The starting design was a 112-residue nanobody, modelled against 6,7-dimethyl-8-ribityllumazine synthase from Gammaproteobacteria, an enzyme of riboflavin biosynthesis. Every structure and binding outcome described here was a computer prediction, and none was measured in the laboratory.

Target sequence: MSKPNIILVVSMFHETIATSLESSAKKYLKFMINDKYEPKIYHVASEVEIPLACQRIFKKDHPDAIVALGSVIKGETDHYDYVCRMVSQGCMQVSLQANKPIGFGILTTHTKQQALARISEENDKAVETVDTILDFLNKIP

Starting nanobody: EVQLVESGGGLVQAGGSLRLSCVASGITIDRRGMAWYRQPPGNERDWVATIGGSYTNYADSVKGRFTVSRDNAKNTLYLQMNSLEPEDTATYYCWDLRRNIWGQGTLVTVSS

Computed backbone of the complex, before any changes:
Amino acid sequence: MSKPNIILVVSMFHETIATSLESSAKKYLKFMINDKYEPKIYHVASEVEIPLACQRIFKKDHPDAIVALGSVIKGETDHYDYVCRMVSQGCMQVSLQANKPIGFGILTTHTKQQALARISEENDKAVETVDTILDFLNKIP
Amino acid sequence: EVQLVESGGGLVQAGGSLRLSCVASGITIDRRGMAWYRQPPGNERDWVATIGGSYTNYADSVKGRFTVSRDNAKNTLYLQMNSLEPEDTATYYCWDLRRNIWGQGTLVTVSS
């Protein structure tokens, strides 16, 4: 069985959170696969760009899976609900069209403090998401 | 307060089998990234196997002979070692990524 080819798609809208998620995903992939594993990484400006980026990446790079990373934090407007729906439904649609999994490592929280709690060592969303993808690829190749 | 304790090492003839255990206390190992390493006499510590949720990976030298597994109810990581060779002689350590914690090690000696 060859090593899985996993690509990271990271929204940099919340740069500090995004950088932490990306670093955690890279570290966990190296731990699980090998020290020299270097996932290809794409950065996008916001979460709503993630589904189209994933679609283009599947067609261009042919990875086994994509792990999408980012955060959407509720603001004063109704944009939170629309962004969450667009990114979640868009990723699902792209995943089914490509017949390949997209790990949904995008935090959707009401406060920044809640998002920060999900990038801690004990409760890291990126680690959880990468682990889920590796488990899926292993069990349902 | 957090501890990893290996056991199950010993002397075994080439071709034999051993099962190592790593019991964790002070942490829950459910869905944690963990690994087995080994240190042959006079050499550096080498990676042996890694386990996440269910995904596993092995060093080429042990692939097909060793199996890593986890029993969440017992908070224990296992390494099943089959078809042992003299080159497998080493002190075996379990390791937890998130806490960067090593166990004390258990010695495996494989005689020819």

Residues are numbered sequentially along each chain, with no antibody numbering scheme. The nanobody sat on a largely helical surface, where its A35, T50, W95 and L97 gathered around target F31, with L97 also against Y28. In CDR2, G53 and S54 hydrogen-bonded to target D131 and D135 respectively, Y55 lay against target M32 and L134, and N57 bonded to the backbone of target M32 and I33. The binder's R32 and R99 formed salt bridges with target E122.

Each variant carried one mutation in the binder and was compared with the baseline, the best design up to that point.

The N57V variant looked, in the prediction, like a far worse binder than the baseline. The asparagine in CDR2 had hydrogen-bonded to the backbone of target M32 and I33, and with valine no reliable pose emerged. Valine cannot make those bonds, and its short, branched side chain probably offered too little in exchange.

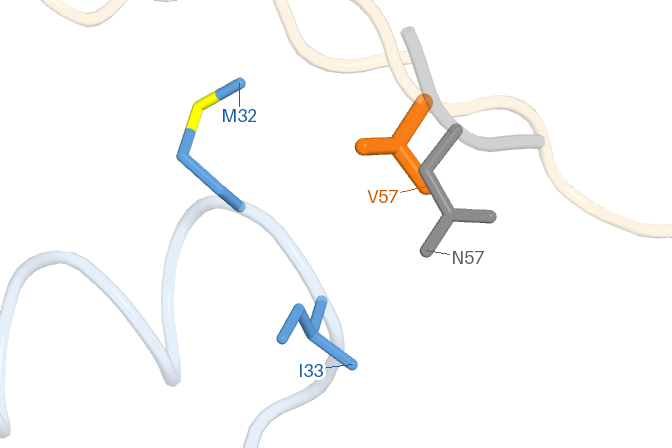
N57V beside target M32 and I33, with the old side chain in gray, the new one in orange and target residues in blue. These views use one predicted model apiece and draw its polar contacts as dashes; the description keeps to bonds found in a majority of the models.

The N57F variant was predicted to bind the target far better. Phenylalanine gave up the same hydrogen bonds but nestled among target M1, P4, M32 and I33, a nonpolar group that plausibly suited a broad ring. Nearby, binder T50 gained a hydrogen bond to the backbone of target M32, and binder Y55 gained bonds to target Y28 and D131, suggesting that CDR2 as a whole had seated more closely. N57F became the baseline.

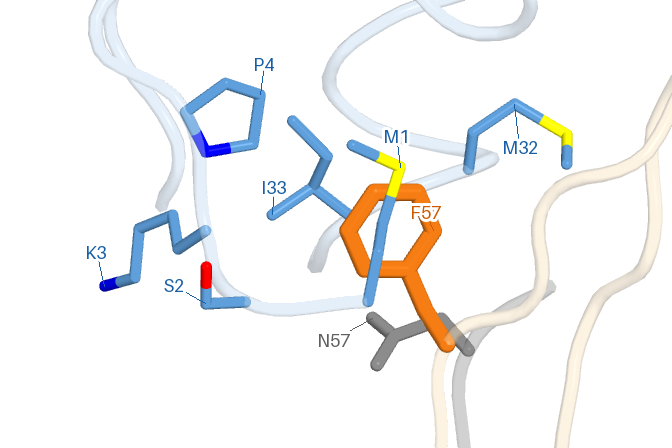
N57F with target residues M1 to P4, M32 and I33.

For Y55Q, predicted affinity was far lower than the baseline's. This CDR2 tyrosine had lain against target M1, M32, L134, D135 and N138 while hydrogen-bonding to Y28 and D131. The glutamine variant could not be placed with confidence. An amide can form hydrogen bonds, but it probably could not replace the ring's wide contact surface.

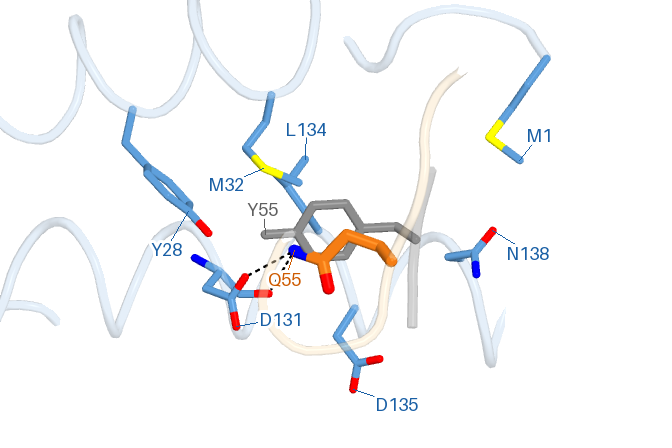
Y55Q among target Y28, M32, D131, L134 and their neighbours.

The F57I variant showed sharply reduced binding in the model. The ring's contacts with target M1, P4, M32 and I33 gave way to an uncertain pose. Taken with valine, this suggested that hydrophobicity alone was not enough: both side chains branch close to the backbone, and neither has phenylalanine's reach or flat face.

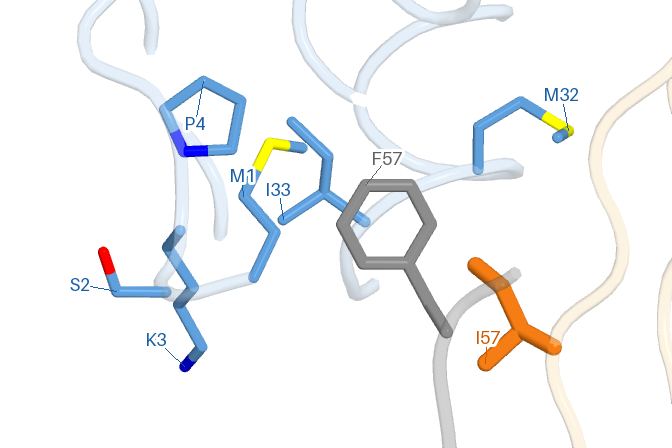
F57I next to target M1, P4, M32 and I33.

Judged against the baseline, the T50K variant's computed hold on the target was far looser. Threonine, at the start of CDR2, had fitted against target F31 and M32 and bonded to the M32 backbone. Lysine yielded no dependable pose, most likely because a long, charged side chain had little room against these nonpolar residues.

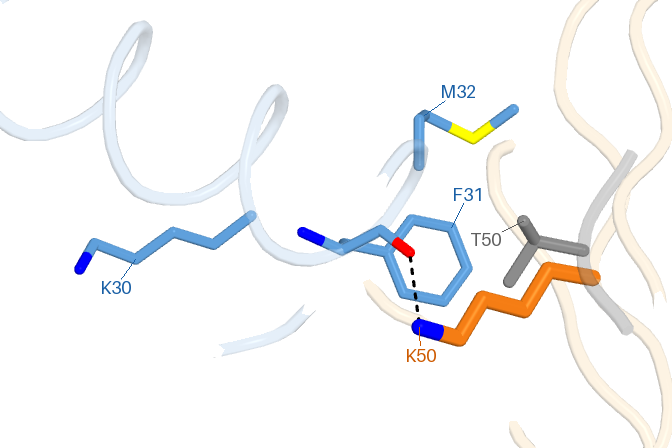
T50K facing target K30, F31 and M32.

Y55K came out of the prediction as a much poorer binder than the baseline. It removed the ring from target M32 and L134 and the hydrogen bonds from Y28 and D131, and the complex was left unresolved. Target D131 and D135 might have welcomed a positive charge, but that apparently could not make up for the tyrosine's shape.

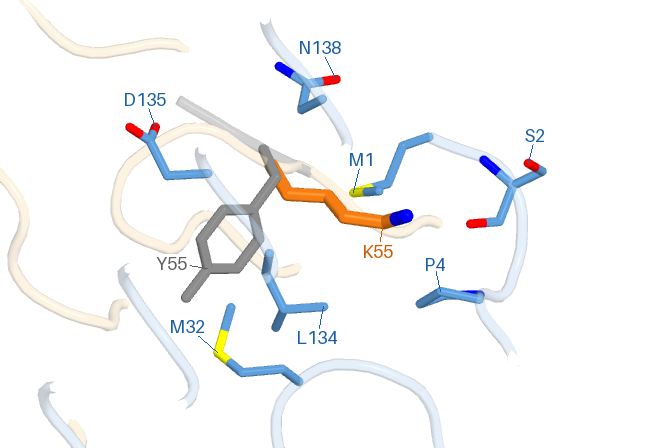
Y55K laid onto the earlier design's pose, near target M32, L134, D135 and N138.

The G33Y variant was expected to bind far worse. This CDR1 glycine had only grazed target Y28, F31 and M32, and with tyrosine there was no trustworthy placement. Such light contact could have meant either spare room or a close approach allowed by the lack of a side chain, and the result pointed to the latter.

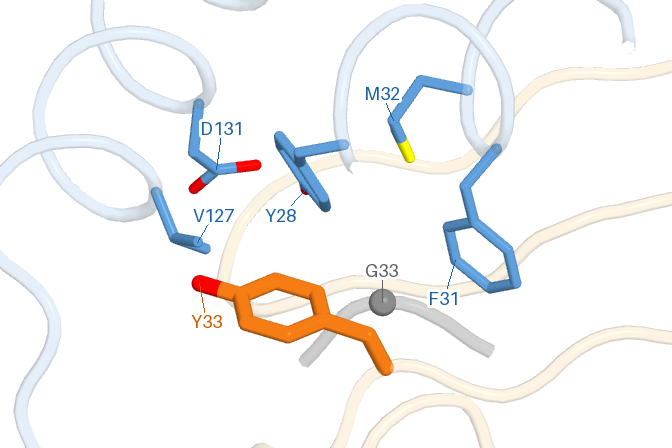
G33Y with target Y28, F31, M32, V127 and D131.

With R31K, modelled affinity was lower than the baseline's. The CDR1 arginine had formed salt bridges with target D131 and D135, despite the like charge of target K139 nearby. Lysine kept the charge but held no lasting contact, and binder R98 also stopped resting against target E122. Arginine's longer reach and forked tip probably mattered for spanning the aspartates.

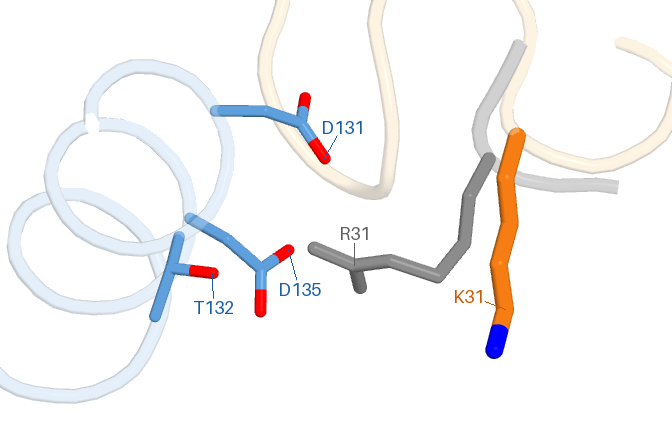
R31K opposite target D131, T132 and D135.

S54R showed a steep fall in predicted binding. The CDR2 serine had hydrogen-bonded to target D135 and N138 through both backbone and side chain, and had touched K139. The arginine variant found no convincing pose. Its bulk probably disrupted this short-range network, and its charge may have been unwelcome beside target K139.

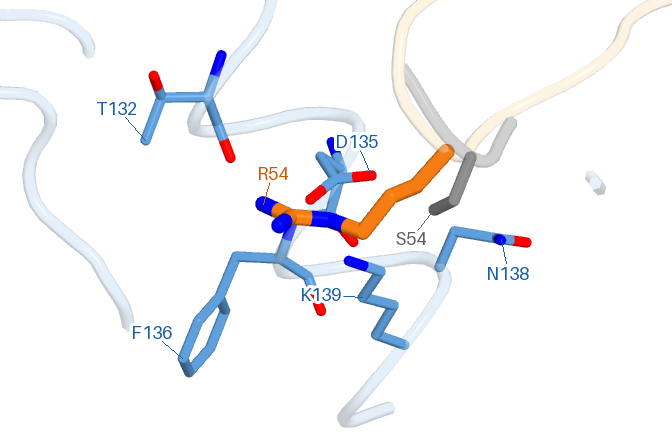
S54R laid onto the earlier design's pose, near target D135, N138 and K139.

Relative to the baseline, the L97Y variant's predicted hold was firmer. Leucine in CDR3 had rested on target Y28 and F31. Tyrosine kept both contacts, extended to K27 and added a hydrogen bond to the Y28 backbone. A ring with a polar tip seemed to suit this aromatic stretch of helix, enough to outweigh a lost contact between binder R98 and target E122. L97Y joined N57F in the baseline.

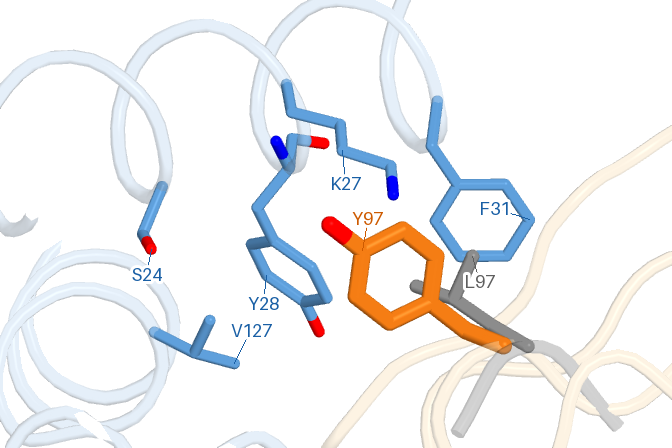
L97Y against target S24, K27, Y28, F31 and V127.

The G33L variant looked far weaker than the baseline in the model. In place of glycine's faint contact with target Y28, F31 and M32, it gave no credible pose. Leucine matched those residues chemically, so the likelier obstacle, as with tyrosine, was size.

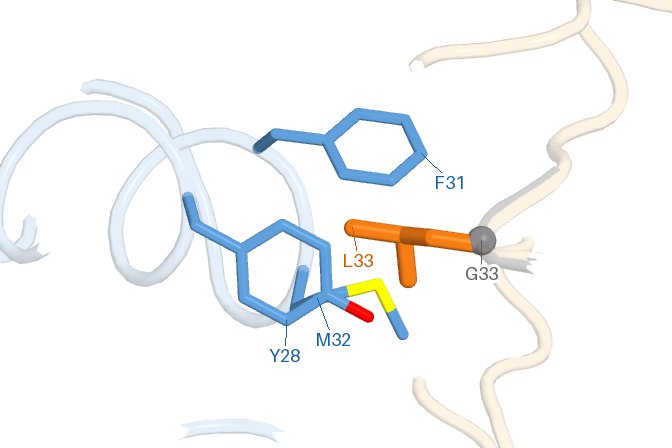
G33L laid onto the earlier design's pose, beside target Y28, F31 and M32.

Y55N was computed to bind the target much worse. Asparagine touched target L134 and N138 and bonded to the L134 backbone, but no longer reached Y28, M32 or D131. Binder T56 and F57 lost hold of target M1, and binder T50 moved its hydrogen bond from the target's M32 backbone to that of F31. A new contact between binder Y97 and target V127 did not compensate. The tyrosine at 55 appeared to position its neighbours as well as make its own contacts.

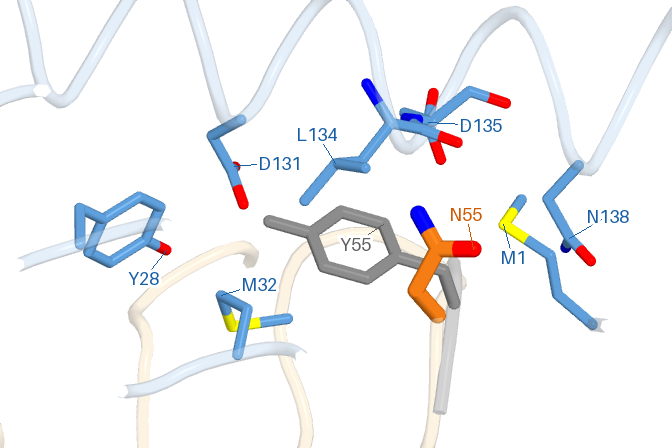
Y55N among target M1, Y28, M32, D131, L134 and N138.

For I51L, predicted affinity fell below the baseline's. Both side chains at this CDR2 position merely brushed target M32, and binder R98 and R99 even gained contact with target E122. The contacts did not explain the loss, though altered packing within the nanobody was one possibility.

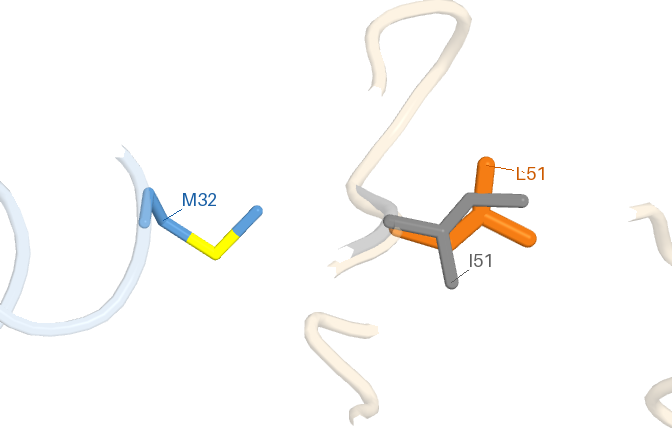
I51L near target M32.

The G33F variant showed greatly reduced binding in the prediction. Glycine's glancing approach to target Y28, F31 and M32 was again replaced by an unsettled complex. Since phenylalanine fared like tyrosine and leucine, bulk was a more plausible cause than tyrosine's hydroxyl.

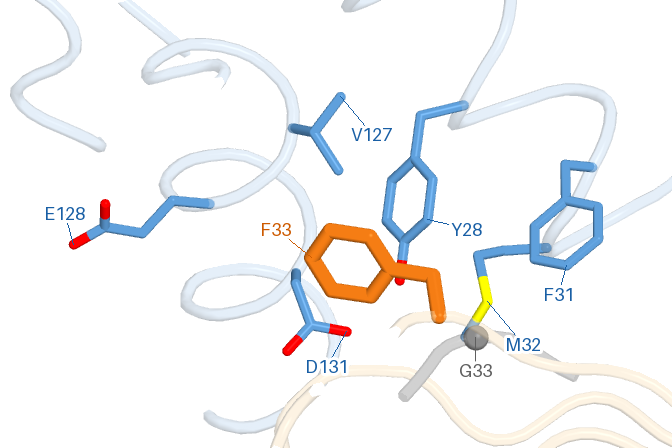
G33F with target Y28, F31, M32, V127, E128 and D131.

Against the baseline, the modelled grip of Y55R was far looser. Arginine lay along target M1, L134 and N138 and bonded to the S2 backbone, leaving tyrosine's partners Y28, M32 and D131 behind. Binder Y97 picked up target V127, but binder S54 lost its backbone bond to target N138 and its contact with K139, and binder T56 lost its backbone bond to target M1. Length and charge seemed no substitute for a ring that held the loop in place.

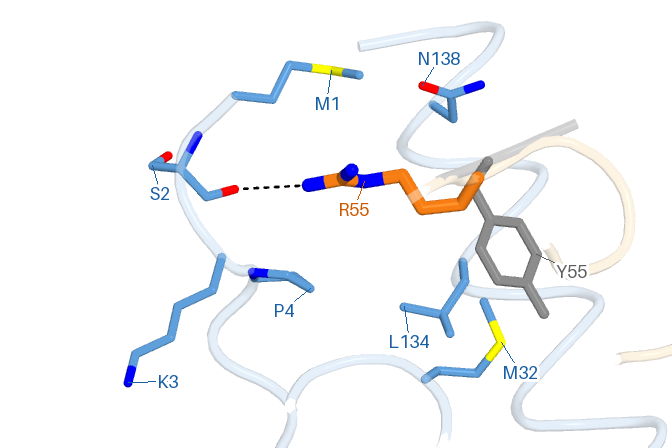
Y55R beside target residues M1 to P4, M32, L134 and N138.

N100K was predicted to be a better binder than the baseline. The CDR3 asparagine had made no persistent contact, and lysine only skimmed target E121, while binder R98 traded its salt bridge with target E122 for a packing contact. These changes did not clearly account for the gain, although extra positive charge near the acidic loop may have helped. N100K was carried forward with N57F and L97Y.

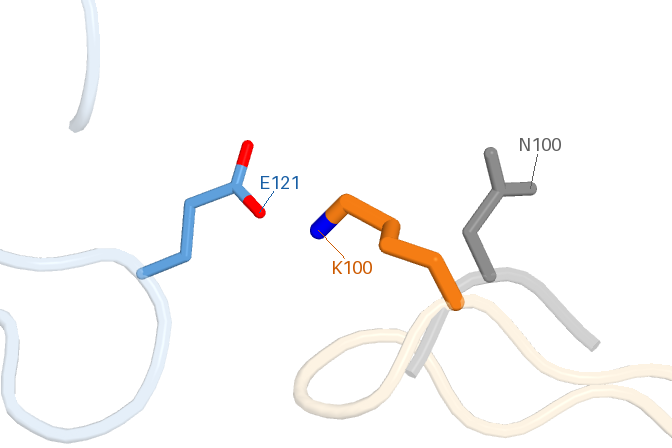
N100K near target E121.

The G52K variant was modelled as binding far worse. This CDR2 glycine had passed lightly over target M32 and D131, and with lysine the nanobody had no well-defined position. Any attraction to D131 was presumably outweighed by crowding, or by strain in the loop that carried binder S54 and Y55.

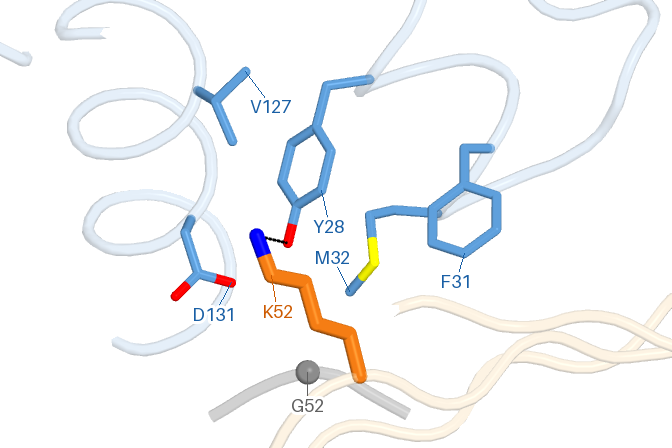
G52K facing target Y28, F31, M32, V127 and D131.

For F57N, computed affinity was lower than the baseline's. The restored asparagine recovered its bonds to the backbone of target M32 and I33 but gave up the ring's packing there and at M1 and P4. New polar contacts appeared, from binder G33 to target Y28, S54 to the target's D135 backbone, and R98 to target D131. However, binder R31 moved away from target K139 and lost its salt bridges to D131 and D135. The reversal supported the value of phenylalanine even with the CDR3 mutations present.

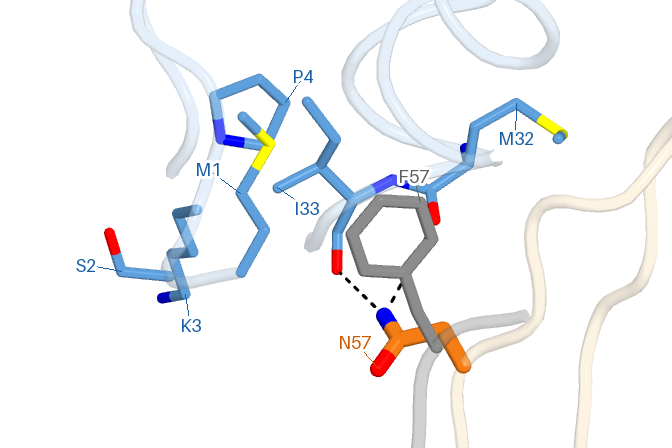
F57N with target residues M1 to P4, M32 and I33.

The best design overall carried N57F, L97Y and N100K. It was predicted to bind far better than the starting nanobody, with a confidently modelled interface.

Final nanobody: EVQLVESGGGLVQAGGSLRLSCVASGITIDRRGMAWYRQPPGNERDWVATIGGSYTFYADSVKGRFTVSRDNAKNTLYLQMNSLEPEDTATYYCWDYRRKIWGQGTLVTVSS

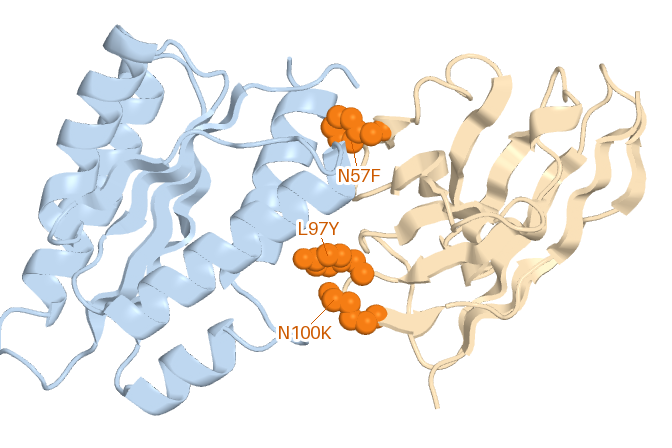
The whole final complex, with the target in pale blue, the binder in pale orange and the side chains that differ from the start as orange spheres.

The predictions favored a binder that covered the target's nonpolar patch at Y28, F31, M32 and I33 with aromatic rings. Binder position 57 did best with phenylalanine reaching target M1 and P4, less well with asparagine, and poorly with valine or isoleucine. Position 55 called for tyrosine, combining packing with hydrogen bonds to target Y28 and D131, over every amide or basic side chain tried. Position 97 preferred tyrosine to leucine against target Y28 and F31. Binder A35 and W95 also met target F31 but were never varied.

Along the polar edge, the models favored arginine at binder position 31 for target D131 and D135, and a small hydrogen-bonding serine at 54 for target D135 and N138. Lysine at 100, near target E121, was preferred for less certain reasons, as was isoleucine at 51. The predictions argued against bulky replacements for binder G33 and G52, and against long, positive side chains at 50, 54 and 55, even where a target aspartate lay close by.